Biochemist: Which surface of the target does this minibinder cover?

Structural biologist: The target is a dienelactone hydrolase domain-containing protein from Bacillales. The binder's third helix lies across a largely helical patch, and its tail reaches among neighbouring loops and helices. Every structure and outcome here is computed, and none comes from an assay.

Biochemist: The target is: MELKQNVEKCVILLHEIYGINQHIRYYADYFFQNGYDVYIPNLLGKDVPYSYENEEVAYHNFSQNIGFDTVLQQTKKLIRNVEQSYNQIQIVGFSIGATVGWLCSDEPSIQKVIGFYGSRIRQYIEIEPKAEVILLYGDKEKSFEPKELKKVLEQKSNVFIEIVEAEHGFADPFSSKYQEEITKQIIERYLL

The starting binder is: MKRKFTAKEIAQYYREMGEEEFLKLLREEGYSDDEIYLLFLIARLLYSPPREDDPNFDYYDDL

A model of the two together, with the target as the first chain:
Amino acid sequence: MELKQNVEKCVILLHEIYGINQHIRYYADYFFQNGYDVYIPNLLGKDVPYSYENEEVAYHNFSQNIGFDTVLQQTKKLIRNVEQSYNQIQIVGFSIGATVGWLCSDEPSIQKVIGFYGSRIRQYIEIEPKAEVILLYGDKEKSFEPKELKKVLEQKSNVFIEIVEAEHGFADPFSSKYQEEITKQIIERYLL
Amino acid sequence: MKRKFTAKEIAQYYREMGEEEFLKLLREEGYSDDEIYLLFLIARLLYSPPREDDPNFDYYDDL
């Protein structure tokens, strides 16, 4: 999906295990209204996204049939295709999309990566970002301790981690986990 | 010159040897206490096999 308005800056939005849903379209409209061209690669290759009730199916589809290597290659191809058209490229990703954004943070054409609750970033700590990287985590992550990840990753240049009082998914306006005020503050501080 | 470990090796040794034996290895290789602290943080972050039969497992949080 692409939203173009003849500007020299763009954002690449990287979706979650559910696919391109209302959550992702909300952020696409936000960036477009704020003067960005918007690129949203379909990382699942599905026309219809999974509903939130199908979380387990969506999880197994990503982990068993797709994997980070496939979606990383797809995203890097997109970067190469658009990098000559823009003087400023930002990546914003959520969950698996945040991990993919992290994996792209050493691409020389990327200026900024913002990742929301990328749990598997902890498996790729060897990446040395060239971009400015801002990672947002809720303090109620169940699979790892965000404070420990912050200590490890903030050893790197250009990496900043903010931990907020929230659960995984807190930036999704369509989730029961949504934290409106926290999300507004993050958007105002980091996204533009 | 002390032996340097990759993140993958740290996770493997931590899982296979356990914390006490891994600490012995790191001290024998000449790592400082500050270096060992950071390596243990890395090992804990990397060592987390999926436990889908765990009633507290959360598919969404895991990715």

Take binder substitutions P49A and Y60H. P49 has no steady contact, while Y60 hydrogen-bonds to target E16 and packs around Y18, E55 and H168. Which way does affinity move?

Structural biologist: Upward, in the prediction, so this becomes the baseline. H60 keeps the E16 bond and much of the packing, and A49 grazes target R122 and S143. Removing proline may ease the helix, though neither substitution is isolated.

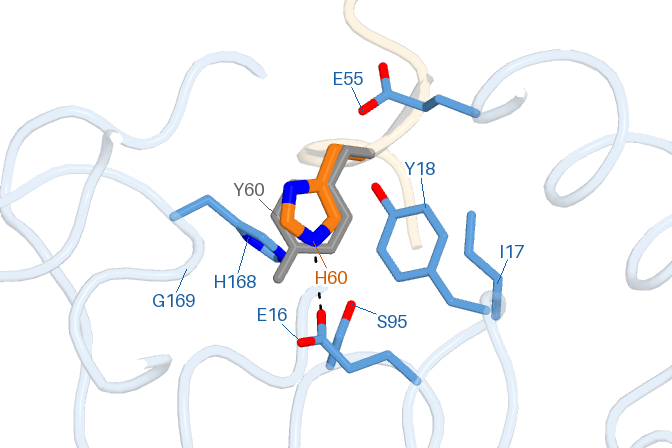
Y60H beside target E16, Y18 and H168, with the old side chain gray, the new one orange and target residues blue. Dashes in these pictures mark polar contacts in a single prediction; the text goes by what most predictions agree on, which may be fewer bonds.

Biochemist: How do L45M, D62W and L63W affect the favourability of binding? L45 packs against target F144, E148 and L149, D62 pairs with R120, and L63 nestles among Y59, F62, F68 and I96.

Structural biologist: It goes down in the model. M45 loses target F144 and E148, W62 gives up the salt bridge, and W63 reaches I17 but leaves I96. The tryptophans may be too bulky.

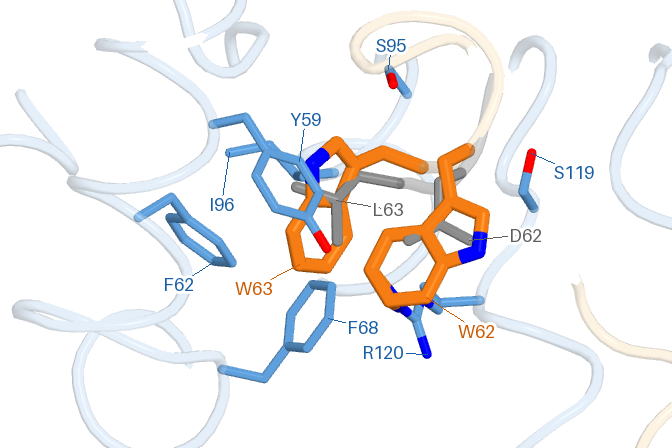
L63W and D62W near target Y59, F62, F68 and R120.

Biochemist: Should A7R, L38M, L46Y and D61F leave binding intact? A7 touches target I125, L38 touches Q155, L46 meets R122 and Q123, and D61 lies against K142 and H168.

Structural biologist: They change predicted binding for the worse. M38 adds target V152 and F61 keeps similar packing, but R7 and Y46 barely reach the target. Looser packing around Q123 and I125 is a plausible cause.

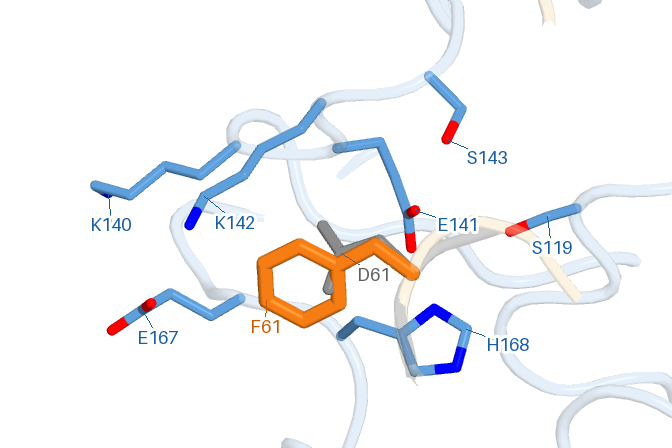
D61F near target E141, K142 and H168.

Biochemist: Are R44Y, Y59E and L63D a gain or a loss? R44 pairs with target E148, binder Y59 rests on target E55, E56 and Y59, and L63 occupies its hydrophobic pocket.

Structural biologist: A large predicted loss, with no reliable pose from which to read contacts. I suspect the costs of removing a salt bridge, putting an acid beside acids and burying a charge.

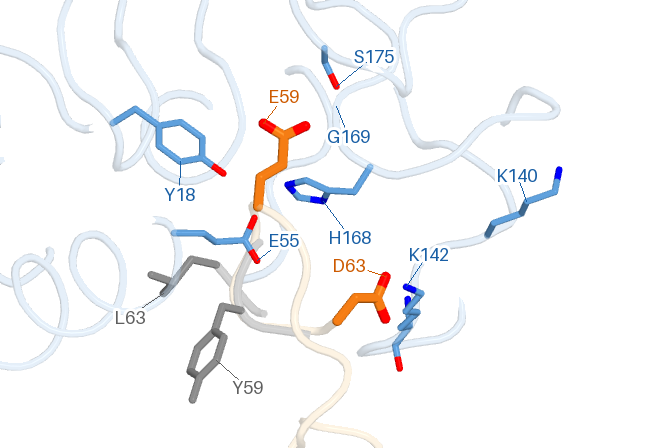
Y59E and L63D laid onto the earlier pose, with target Y18, E55, K142 and H168.

Biochemist: Do A7P, L38I, L46M and D62T reduce affinity? The original residues meet target I125, Q155, R122 with Q123, and R120 with Y59, respectively.

Structural biologist: No, predicted affinity increases, and this is the new baseline. P7 adds target E126, I38 stays on Q155, and M46 spans Q123 and I125. T62 hydrogen-bonds to R120, so a small polar residue can apparently replace that salt bridge.

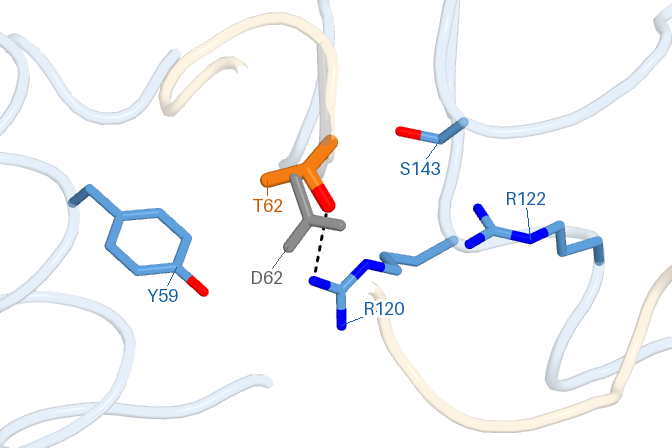
D62T beside target Y59 and R120.

Biochemist: Suppose I order the candidate with F40Y, R44K and P50E. F40 has no steady contact, R44 pairs with target E148, and P50 brushes R120, R122 and S143. Better or worse?

Structural biologist: Better, as modelled, and all three carry forward. K44 keeps the salt bridge, while Y40 and E50 make no lasting contact. Binder A49 now packs against target R122 and Q123, and binder E52 pairs with R120. Perhaps losing proline lets the helix settle.

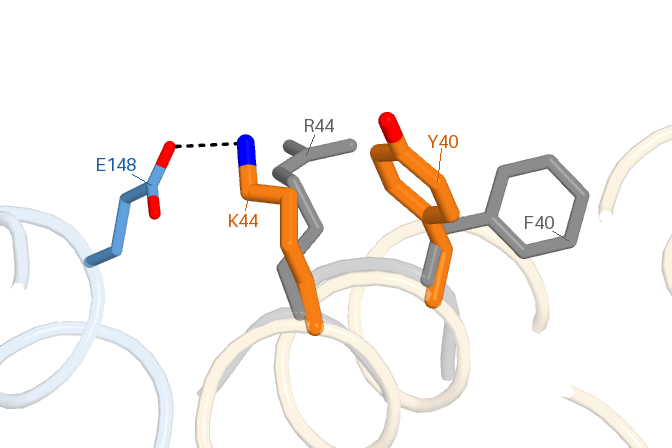
R44K and F40Y, with target E148.

Biochemist: Where does affinity go with Y59G and D61R? Binder Y59 still lies on target E55, E56 and Y59, while D61 now only skims K142 and S143.

Structural biologist: Upward, by prediction, giving a new baseline. G59 has no steady contact, but R61 packs on target Y59 and binder T62 gains S119. Glycine may let the tail rearrange, with arginine partly replacing the lost ring.

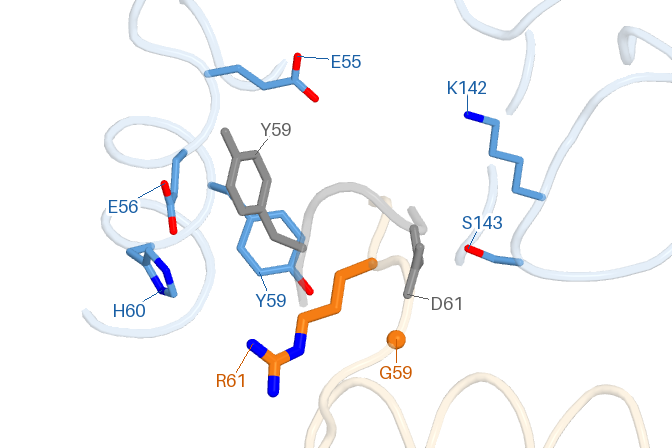
D61R and Y59G near target E55, E56, Y59 and K142.

Biochemist: Is binding more or less favourable with D34E, E50M and H60P? Only binder H60 has a steady contact, now with target K142.

Structural biologist: Computed binding is essentially unaffected, so the baseline stays. P60 also rests on target K142, and E34 and M50 remain uninvolved. That contact seems not to need histidine.

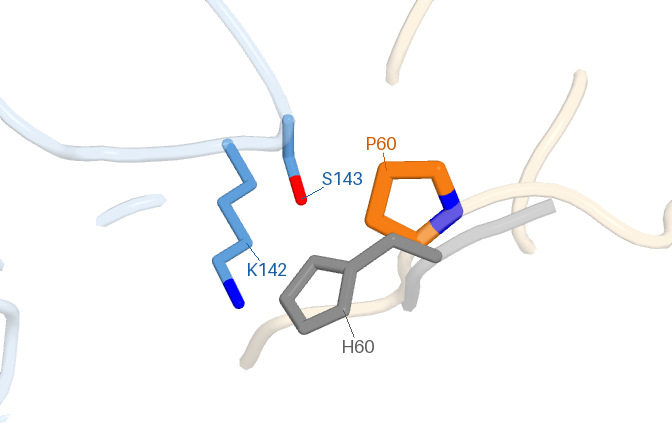
H60P beside target K142 and S143.

Biochemist: Should I expect L45V, E52V and L63Q to change binding? L45 packs among target R122, F144, L149 and V152, E52 pairs with R120 and R122, and L63 fills its pocket.

Structural biologist: Yes, the prediction is much worse. V45 loses target F144 and V152, and V52 forfeits the salt bridges. Q63 shifts toward S95 and H168, abandoning the aromatic residues. Any of these losses could be responsible.

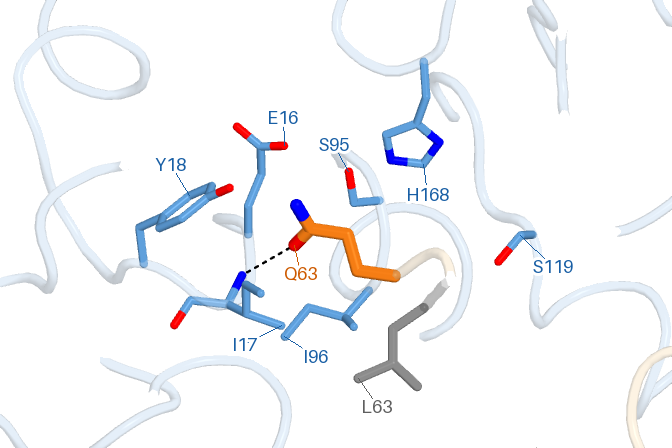
L63Q among target I17, S95, I96 and H168.

Biochemist: Would P7Y, Y37D and H60Q be a gain or a loss? The current residues touch target E126, K151 and K142, respectively.

Structural biologist: Neither, in the model, so they are dropped. Y7 touches target I125 and E126, Q60 keeps K142, and D37 loses K151. These positions look tolerant, unless opposing effects cancel.

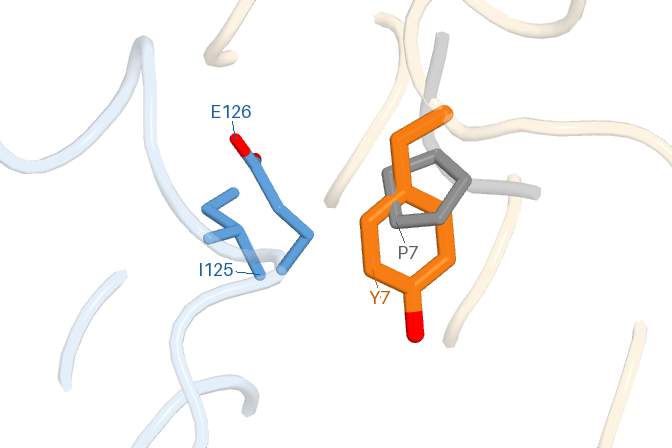
P7Y beside target I125 and E126.

Biochemist: Do I10L, E19K and F22L lower affinity? They lie in the first two helices, without steady target contacts.

Structural biologist: No, predicted affinity rises, and the candidate becomes the baseline. The new residues make no steady contacts either, and binder T62 loses its packing on target S119. The interface does not explain this gain; internal packing or overall charge might.

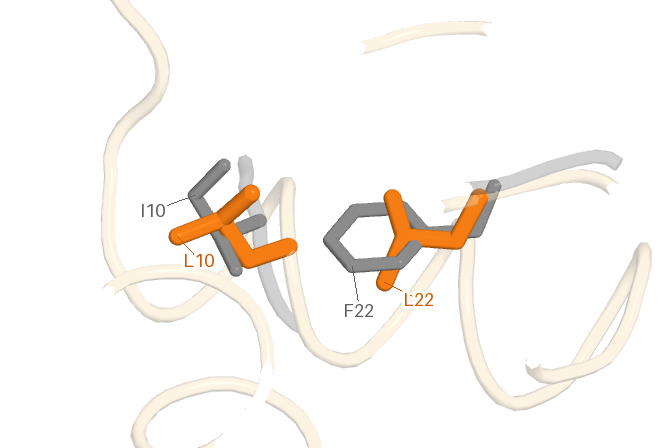
I10L and F22L, with no target residue close enough to draw.

Biochemist: If I order M17L with H60P, is it better or worse? M17 is off the interface, and binder H60 leans on target K142.

Structural biologist: About the same, as computed, so neither is kept. L17 stays clear of the target. P60 retains K142, and both it and binder T62 gain hydrogen bonds to target S143, without evident benefit.

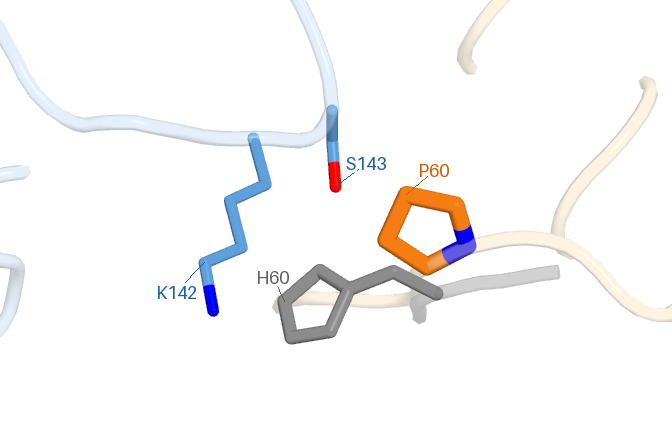
H60P with target K142 and S143.

Biochemist: Which way do L41V, L45R and E52Y move affinity? L41 covers target E148, K151 and V152, L45 sits against F144 and L149, and E52 engages R120 and R122.

Structural biologist: Sharply downward in the prediction, and no dependable pose emerges. Arginine probably brings charge into a hydrophobic patch beside target R122, while valine shortens the reach and tyrosine cannot form salt bridges.

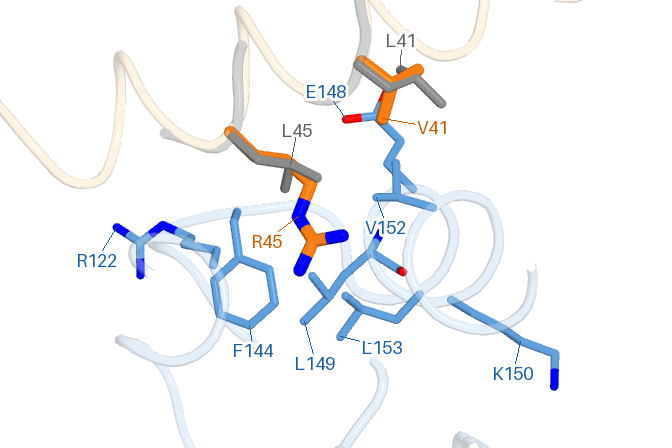
L45R and L41V laid onto the earlier pose, near target R122, F144, L149 and V152.

Biochemist: What do M1N, K8R, R27K and S32N do to the favourability of binding? None of those positions steadily touches the target.

Structural biologist: Predicted binding is about unchanged, and the baseline stands. The replacements also stay off the interface, which likely explains it.

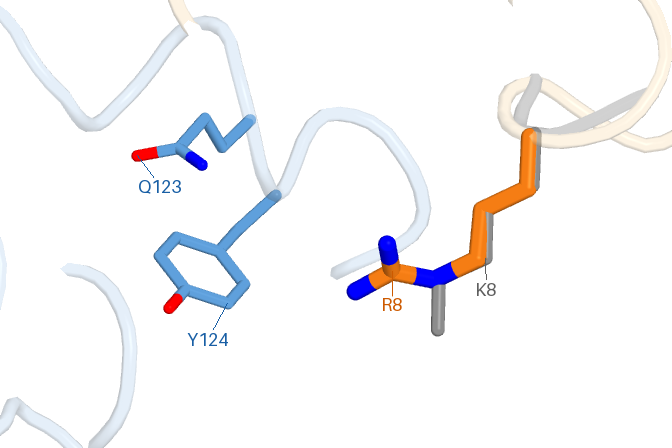
K8R, with target Q123 and Y124.

Biochemist: Do R27K and E50M leave binding intact? Neither current residue holds a target contact.

Structural biologist: Intact, according to the model, so they are not adopted. Neither replacement engages the target, and both positions appear permissive.

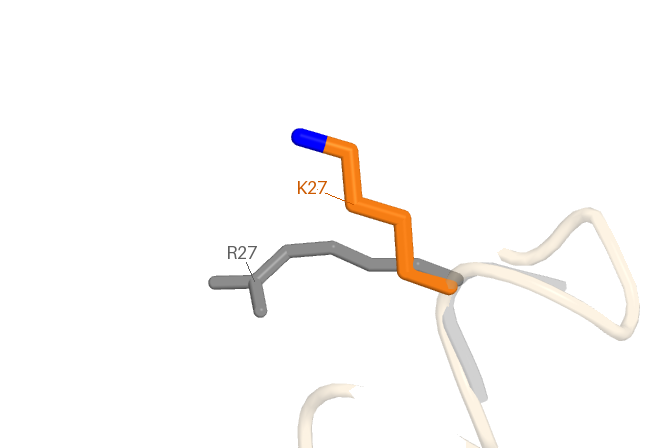
R27K, with no target residue near enough to draw.

Biochemist: Which design is best overall?

Structural biologist: The baseline reached with I10L, E19K and F22L. It is predicted to bind far better than the start, with a confidently modelled interface: MKRKFTPKELAQYYREMGKEELLKLLREEGYSDDEIYILYLIAKLMYSAEREDDPNFDGHRTL

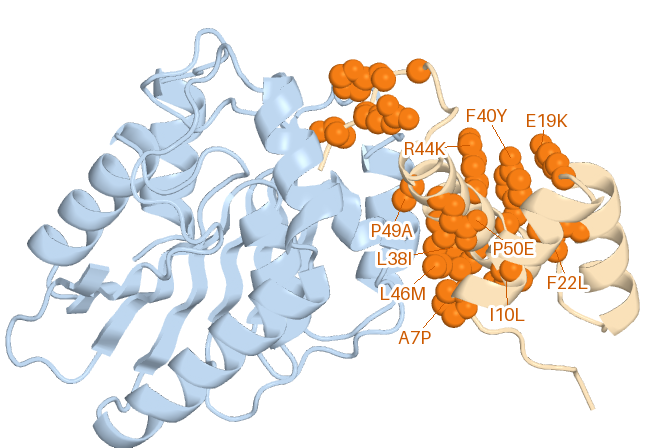
The final complex, target pale blue and binder pale orange, with side chains that differ from the start as orange spheres.

Biochemist: So what does this target want from a binder?

Structural biologist: The predictions favor hydrophobic side chains along the third helix, with L41, I42 and L45 covering the patch formed by target I125, F144, L149 and V152. They also favor L63 in the pocket of target I17, Y59, F62, F68 and I96. Every candidate replacing L45 or L63 fares worse, though always with other substitutions present.

Around these, the favored charges complement the target: lysine or arginine at binder position 44 for target E148, and binder E52 and D53 for the R120 and R122 region. Small, polar T62 suits the spot beside target R120, and the improved designs lack prolines at binder positions 49 and 50. Binder position 60 accepts varied side chains.

Avoid charged, polar or oversized replacements for those two leucines, and keep the acid at binder position 52. Because substitutions come in groups, each of these preferences remains an inference.